Shaping a nanobody against a PemK/MazF family toxin

The surface covered by this binder combined a strand edge, the face of a helix and neighboring loops. It belonged to a type II toxin-antitoxin system PemK/MazF family toxin from Janibacter melonis, and the binder was a nanobody. Structures and outcomes alike were computed rather than measured, with each effect drawn from a comparison of predicted interfaces.

Target sequence: MSTGEVVWAWVPFEEDHRRGKDRPALVIGADGPWLLGLPMTSQDHDLDEAQERRAGRQWVDVGSGDWDRRRRRSEARLDRVVRLDPARVRRAGGTVDRAAYDAVLVALGAVRRGEPYDDDPV

Starting nanobody: QVKLEESGGGLVQAGGSLRLSCAASERILSIGSRAWFRQAPGAEREFVAVIIPVLDIIYYADSVKGRFTISRDNAKVTVYLQMNNLKREDTAVYFCAVSRSLNLNFKPENFPYWGQGTQVTVSS

This is the structural model for those sequences.
Amino acid sequence: MSTGEVVWAWVPFEEDHRRGKDRPALVIGADGPWLLGLPMTSQDHDLDEAQERRAGRQWVDVGSGDWDRRRRRSEARLDRVVRLDPARVRRAGGTVDRAAYDAVLVALGAVRRGEPYDDDPV
Amino acid sequence: QVKLEESGGGLVQAGGSLRLSCAASERILSIGSRAWFRQAPGAEREFVAVIIPVLDIIYYADSVKGRFTISRDNAKVTVYLQMNNLKREDTAVYFCAVSRSLNLNFKPENFPYWGQGTQVTVSS
């Protein structure tokens, strides 16, 4: 797995880490044996989007790619970095563009410093 | 493309101090993994220290822990390596390196961007 690649991985629920579901994740690095990832979702999951914003969760658009058969636009979650077991992930197909990945790093840095982040179009 | 410029090397007596600097030409790379490596003559490059600001992570090699401190400036363009209580075995060419990957496996092959190096010589 390489940086910027999208994988399918089991991601525990924030509310109850004994439960979770498979979802796409953006690989941003590694920590020892673990991959580091940001959970992803398609934009048509949107029944929860207003609730997500009210809960203070922050997302950034990473575009579309082969990781989604319908090629829907996807978002990466900035406020939750997860450790993923490389033996338990599967390639989802594709890598986010360099520009999208760099935007993720900028936004991730701002969010982790407690700064507000809006995804400004460029 | 990406340029890394090291400075601050030189000749110093054992027990002395030096501060190395590494400036990155692109601000975007200043938030990835920023590392120092060193290479003594006839040896492989070895990890010295890393800062990953996005994750609030700093690691040191055991051989320098407590003596060396990695930090960065307020503009976050320059990374420093403060080296105190220097020993003869610290003599090496010191390189800064950068990766967009937030990789905590501190091997040279995980860093695509390198400076030209600055010599540190510790005399007895």

Numbering runs sequentially along each chain and follows no antibody scheme. In the starting design, the first lead, CDR3 paired with the target's strand at I28 and A30, while CDR1 and CDR2 lay against the helix running through D102 to G109.

Trial 1 changed I to S at position 28 and L to R at position 104, and predicted affinity fell sharply. Binder I28 had rested against target D102, and L104 had packed against target A30 and D31 while hydrogen bonding to the A30 backbone. The variant could not be placed reliably, perhaps because both changes removed nonpolar packing.

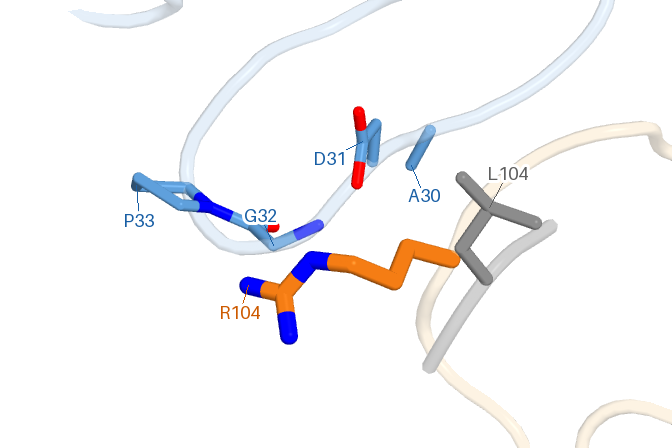
L to R at 104, laid onto the earlier pose near target A30 and D31, with the old side chain gray, the new one orange and target residues blue. In every panel, a dashed line is a polar contact in that particular model; the text goes by what most predictions agree on, which may be fewer bonds.

With L to F at position 55 and L to T at position 102, trial 2 gave much looser predicted binding. Binder L55 had touched target R112, and L102 had paired with the strand while packing against target I28 and L105. No dependable pose emerged. The smaller, more polar threonine may have covered those nonpolar residues poorly.

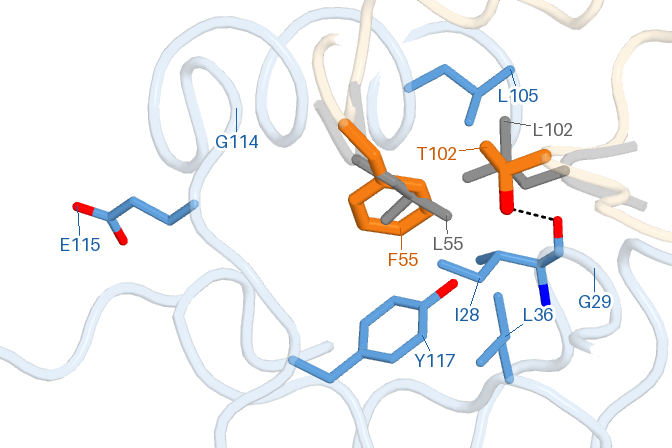
L to F at 55 and L to T at 102, with target I28, L36, L105 and Y117.

Trial 3, I to T at position 31 with L to I at position 102, was predicted to be a far poorer binder. Binder I31 had covered target L105 and V106, where threonine's hydroxyl would plausibly be unwelcome. With the binding mode uncertain, its effect could not be separated from the change at the strand.

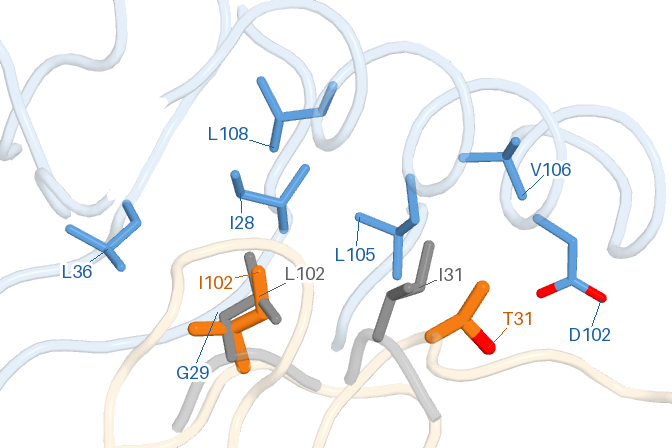
I to T at 31 and L to I at 102, with target I28, L105 and V106.

The trial 4 variant, I to L at position 31 with I to R at position 57, was expected to bind more tightly. Binder L31 kept contact with target V106, though not L105. Binder I57 had made no lasting contact, whereas the long, positive arginine formed a salt bridge with target E115 and hydrogen bonded to the backbone of G114, as binder L55 now did too. These links may explain the gain, though neither change was tested alone. This became the current lead.

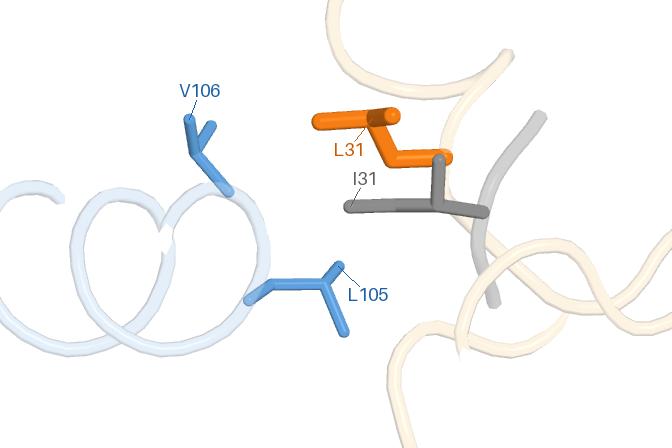
I to L at 31, with target L105 and V106.

For trial 5, L to V at position 31 and L to G at position 102, the prediction was a large drop in binding. The leucines had packed against target V106 and against target I28 and L36, respectively. Both replacements were smaller, and glycine also loosens a backbone, which may explain why no convincing complex formed.

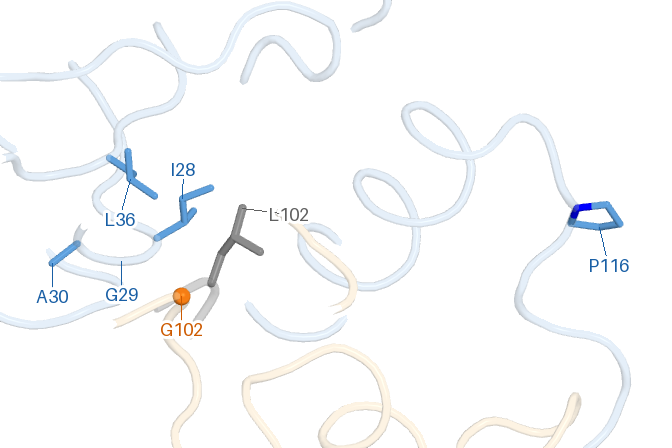
L to G at 102, with target I28, A30 and L36.

Trial 6 changed R to N at position 57 and Y to W at position 113, and predicted affinity fell steeply, leaving the pose uncertain. Short, neutral asparagine could not reproduce the salt bridge to target E115. Binder Y113 had only grazed target R98, but the larger ring could also have mattered.

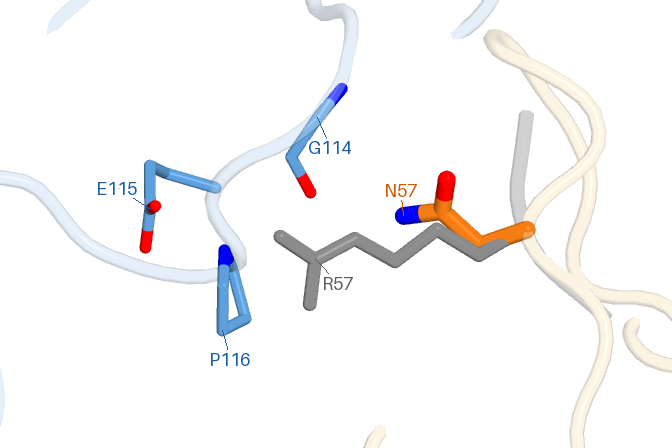
R to N at 57, laid onto the earlier pose near target G114 and E115.

With D to N at position 56 and N to K at position 103, trial 7 gave much weaker modelled binding and no reliable placement. Binder D56 had lain against target R113, and N103 had brushed target G29 and A30. Losing a negative charge beside arginine may have hurt, as may adding a positive one at the strand.

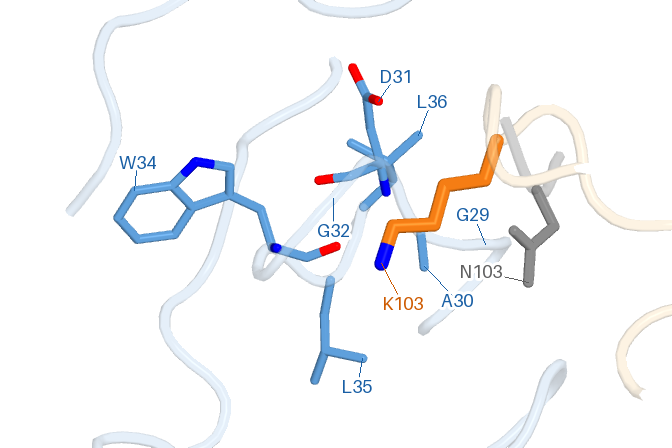
N to K at 103, laid onto the earlier pose near target G29, A30 and D31.

Trial 8, L to E at position 55 with L to R at position 102, was likely a far poorer binder, with no trustworthy predicted pose. Binder L55 had packed against target P116, and L102 against target I28 and L36. Burying charges on such nonpolar surfaces was probably costly.

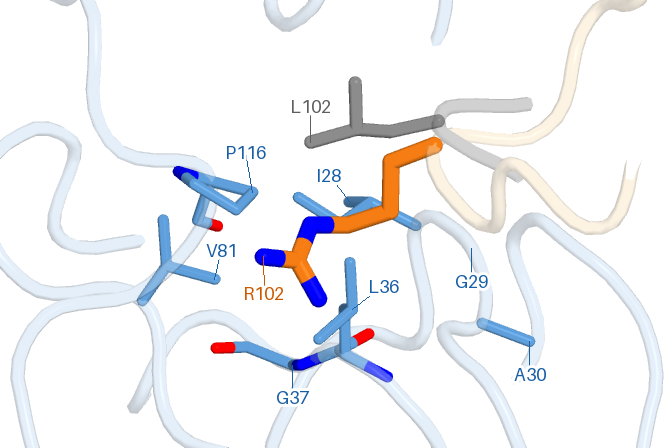
L to R at 102, laid onto the earlier pose near target I28, L36 and V81.

The trial 9 variant, L to W at position 55 with N to L at position 103, was expected to bind more tightly. Binder W55 gave up the backbone bond to target G114 but kept P116 and reached target I28, L36 and V81, a nonpolar patch suited to a broad ring. Binder L103 only skimmed target A30, so tryptophan seemed the likelier contributor. Both changes entered the current lead.

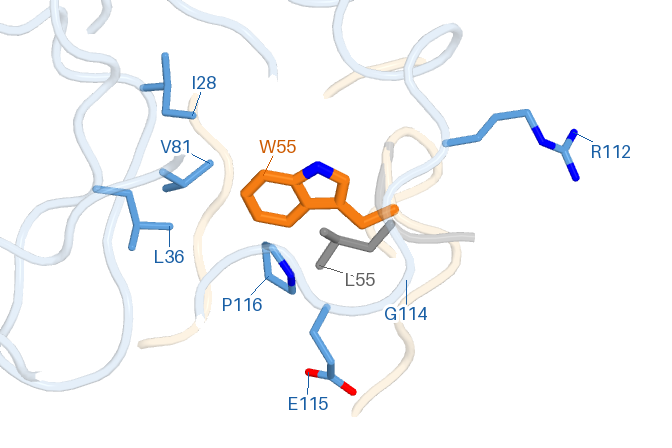
L to W at 55, with target I28, L36, V81 and P116.

For trial 10, S to G at position 101 and L to I at position 102, predicted binding was about level. Glycine lost serine's hydrogen bond to target T3, while isoleucine kept the backbone bonds to target I28 and A30. Binder N105 regained a bond to the backbone of target G32, possibly compensating. The current lead stayed.

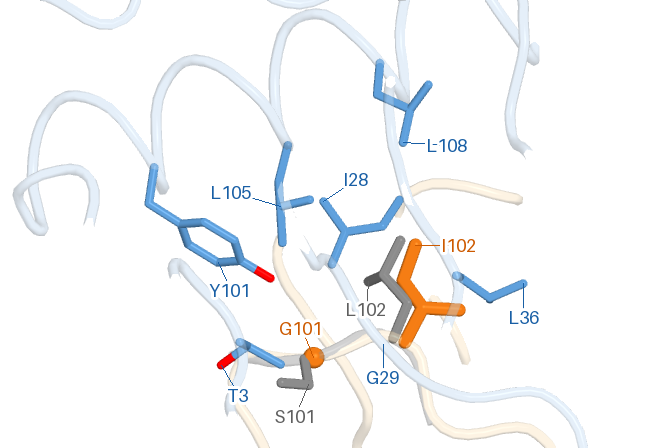
S to G at 101 and L to I at 102, with target T3, I28 and Y101.

Trial 11 changed R to V at position 34 and S to H at position 99, and predicted affinity dropped sharply, with no settled pose. Neither original residue had touched the target consistently, so the contacts did not explain this.

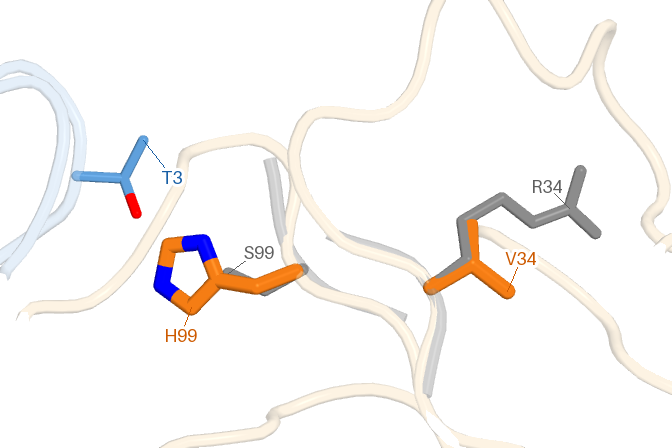
R to V at 34 and S to H at 99, laid onto the earlier pose with target T3.

With R to H at position 100 and L to N at position 102, trial 12 gave far looser predicted binding and an uncertain complex. Binder R100 had formed a salt bridge with target D102, which the shorter, mostly neutral histidine would struggle to keep. Asparagine also brought a polar group to the nonpolar strand site.

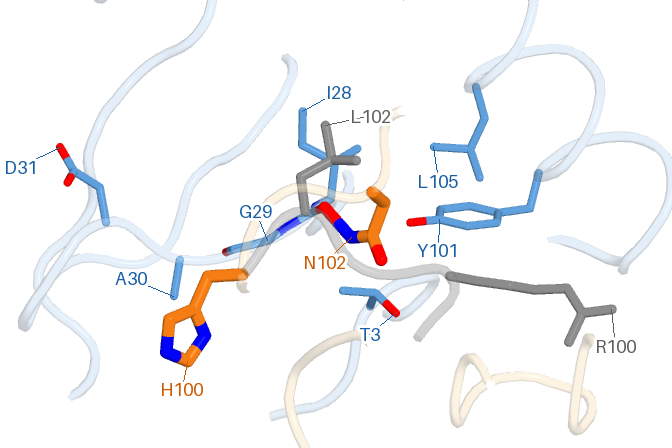
R to H at 100 and L to N at 102, with target I28, A30 and Y101.

Trial 13, L to G at position 31 with G to Y at position 32, was predicted to be a much poorer binder and could not be placed with confidence. Glycine removed the side chain covering target L105 and V106. Tyrosine may have crowded the spot where binder G32 had just reached target L105.

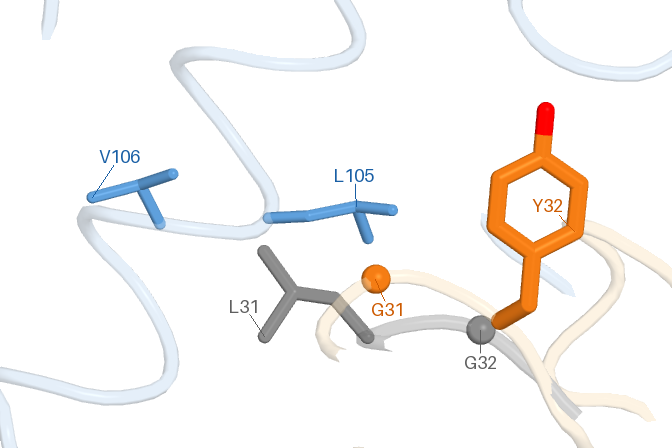
L to G at 31 and G to Y at 32, laid onto the earlier pose near target L105 and V106.

The trial 14 variant, L to I at position 102 with L to K at position 104, was expected to bind far more weakly, and its pose was unresolved. Binder L104 had bonded to the backbone of target A30 and packed against D31. Since I102 was tolerated in trial 10, lysine was the likelier cause, despite the nearby acid.

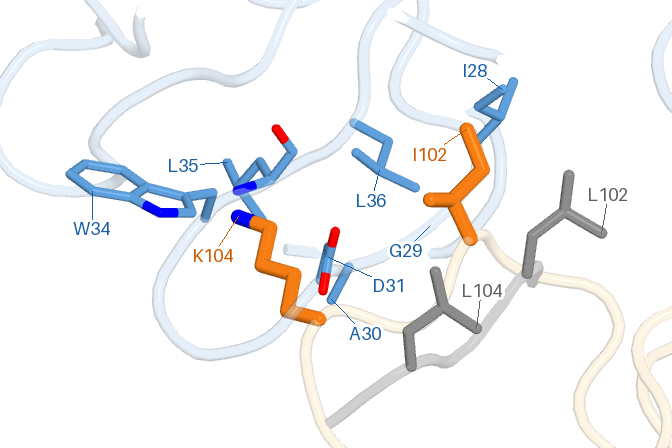
L to I at 102 and L to K at 104, laid onto the earlier pose near target I28, A30 and D31.

For trial 15, S to D at position 101 and L to I at position 102, the prediction was an increase in binding. Serine had hydrogen bonded to target T3, while aspartate, with two accepting oxygens, engaged both T3 and Y101. Isoleucine preserved the strand pairing. The trial 10 variant differed only in having glycine at 101, which pointed to aspartate as the source of the gain. This became the current lead.

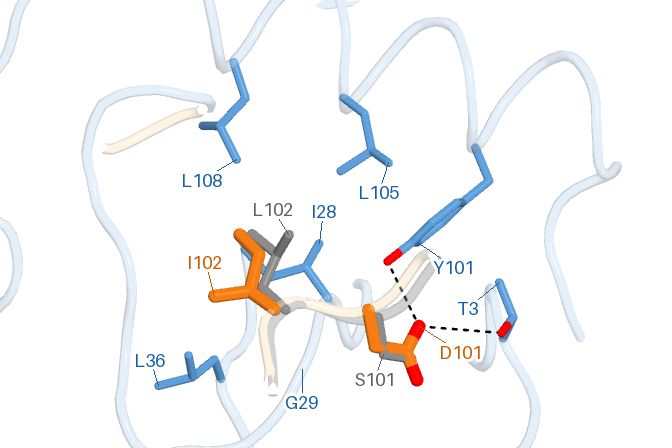
S to D at 101 and L to I at 102, with target T3, I28 and Y101.

Trial 16 changed W to L at position 55 and D to G at position 101, and predicted affinity fell steeply. Leucine lost the packing against target L36 and V81, and glycine lost both hydrogen bonds. New contacts, including a salt bridge from binder E26 to target R98, apparently could not compensate.

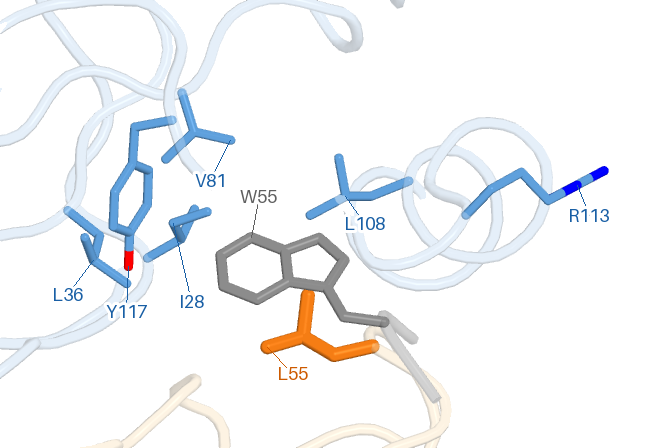
W to L at 55, with target I28, L36 and V81.

With L to Y at position 31 and W to L at position 55, trial 17 gave looser predicted binding. Tyrosine still covered target L105 and V106. Leucine bonded to the backbone of target G114 and touched Y117 but again left L36 and V81, suggesting that the missing ring was the main cost.

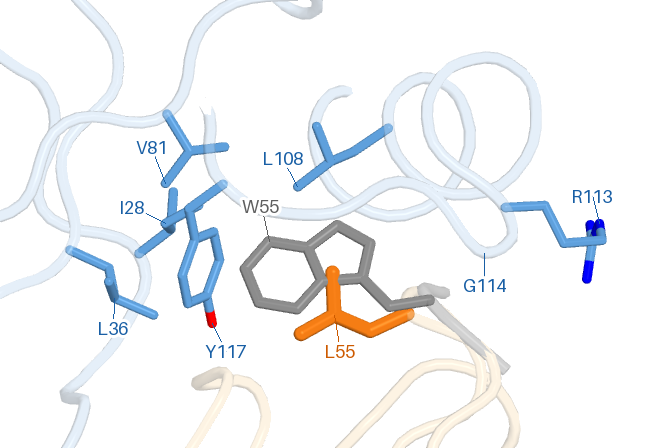
W to L at 55, with target L36, V81, G114 and Y117.

Trial 18, I to L at position 102 with N to K at position 105, was predicted to be a far poorer binder, lacking a credible pose. Leucine at 102 had paired with the strand in earlier leads, so suspicion fell on lysine, which replaced a compact residue lying against target G32.

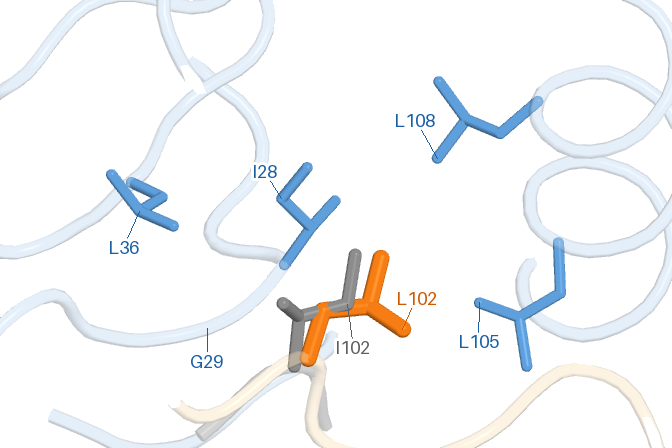
I to L at 102, with target I28, L36 and L105.

The best design was that of trial 15, predicted to bind far better than the start, with a confidently modelled interface. It carried L31, W55, R57, D101, I102 and L103.

Final sequence: QVKLEESGGGLVQAGGSLRLSCAASERILSLGSRAWFRQAPGAEREFVAVIIPVWDRIYYADSVKGRFTISRDNAKVTVYLQMNNLKREDTAVYFCAVSRDILLNFKPENFPYWGQGTQVTVSS

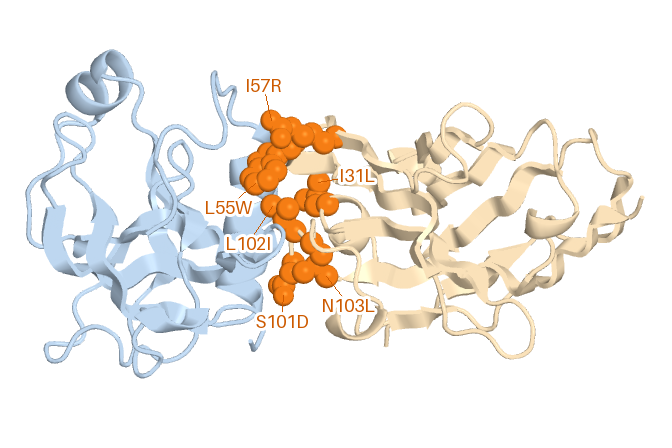
The final complex, with the target pale blue, the binder pale orange and side chains differing from the start as orange spheres.

Against this target, the predictions favored a CDR3 paired with the strand edge through binder positions 102 and 104, with leucine or isoleucine at 102 and leucine at 104. They favored arginine at 100 facing target D102, and aspartate at 101 reaching target T3 and Y101. They also favored leucine or isoleucine at 31 over target L105 and V106, and tryptophan at 55 over target L36 and V81. Arginine at 57 arrived with a gain, although its salt bridge was not among the final contacts.

Because changes came in pairs, the cautions are inferences. The predictions argued against small or polar residues at binder positions 31 and 102, a smaller side chain in place of W55, and positive charges from 102 to 105, even with target D31 close by.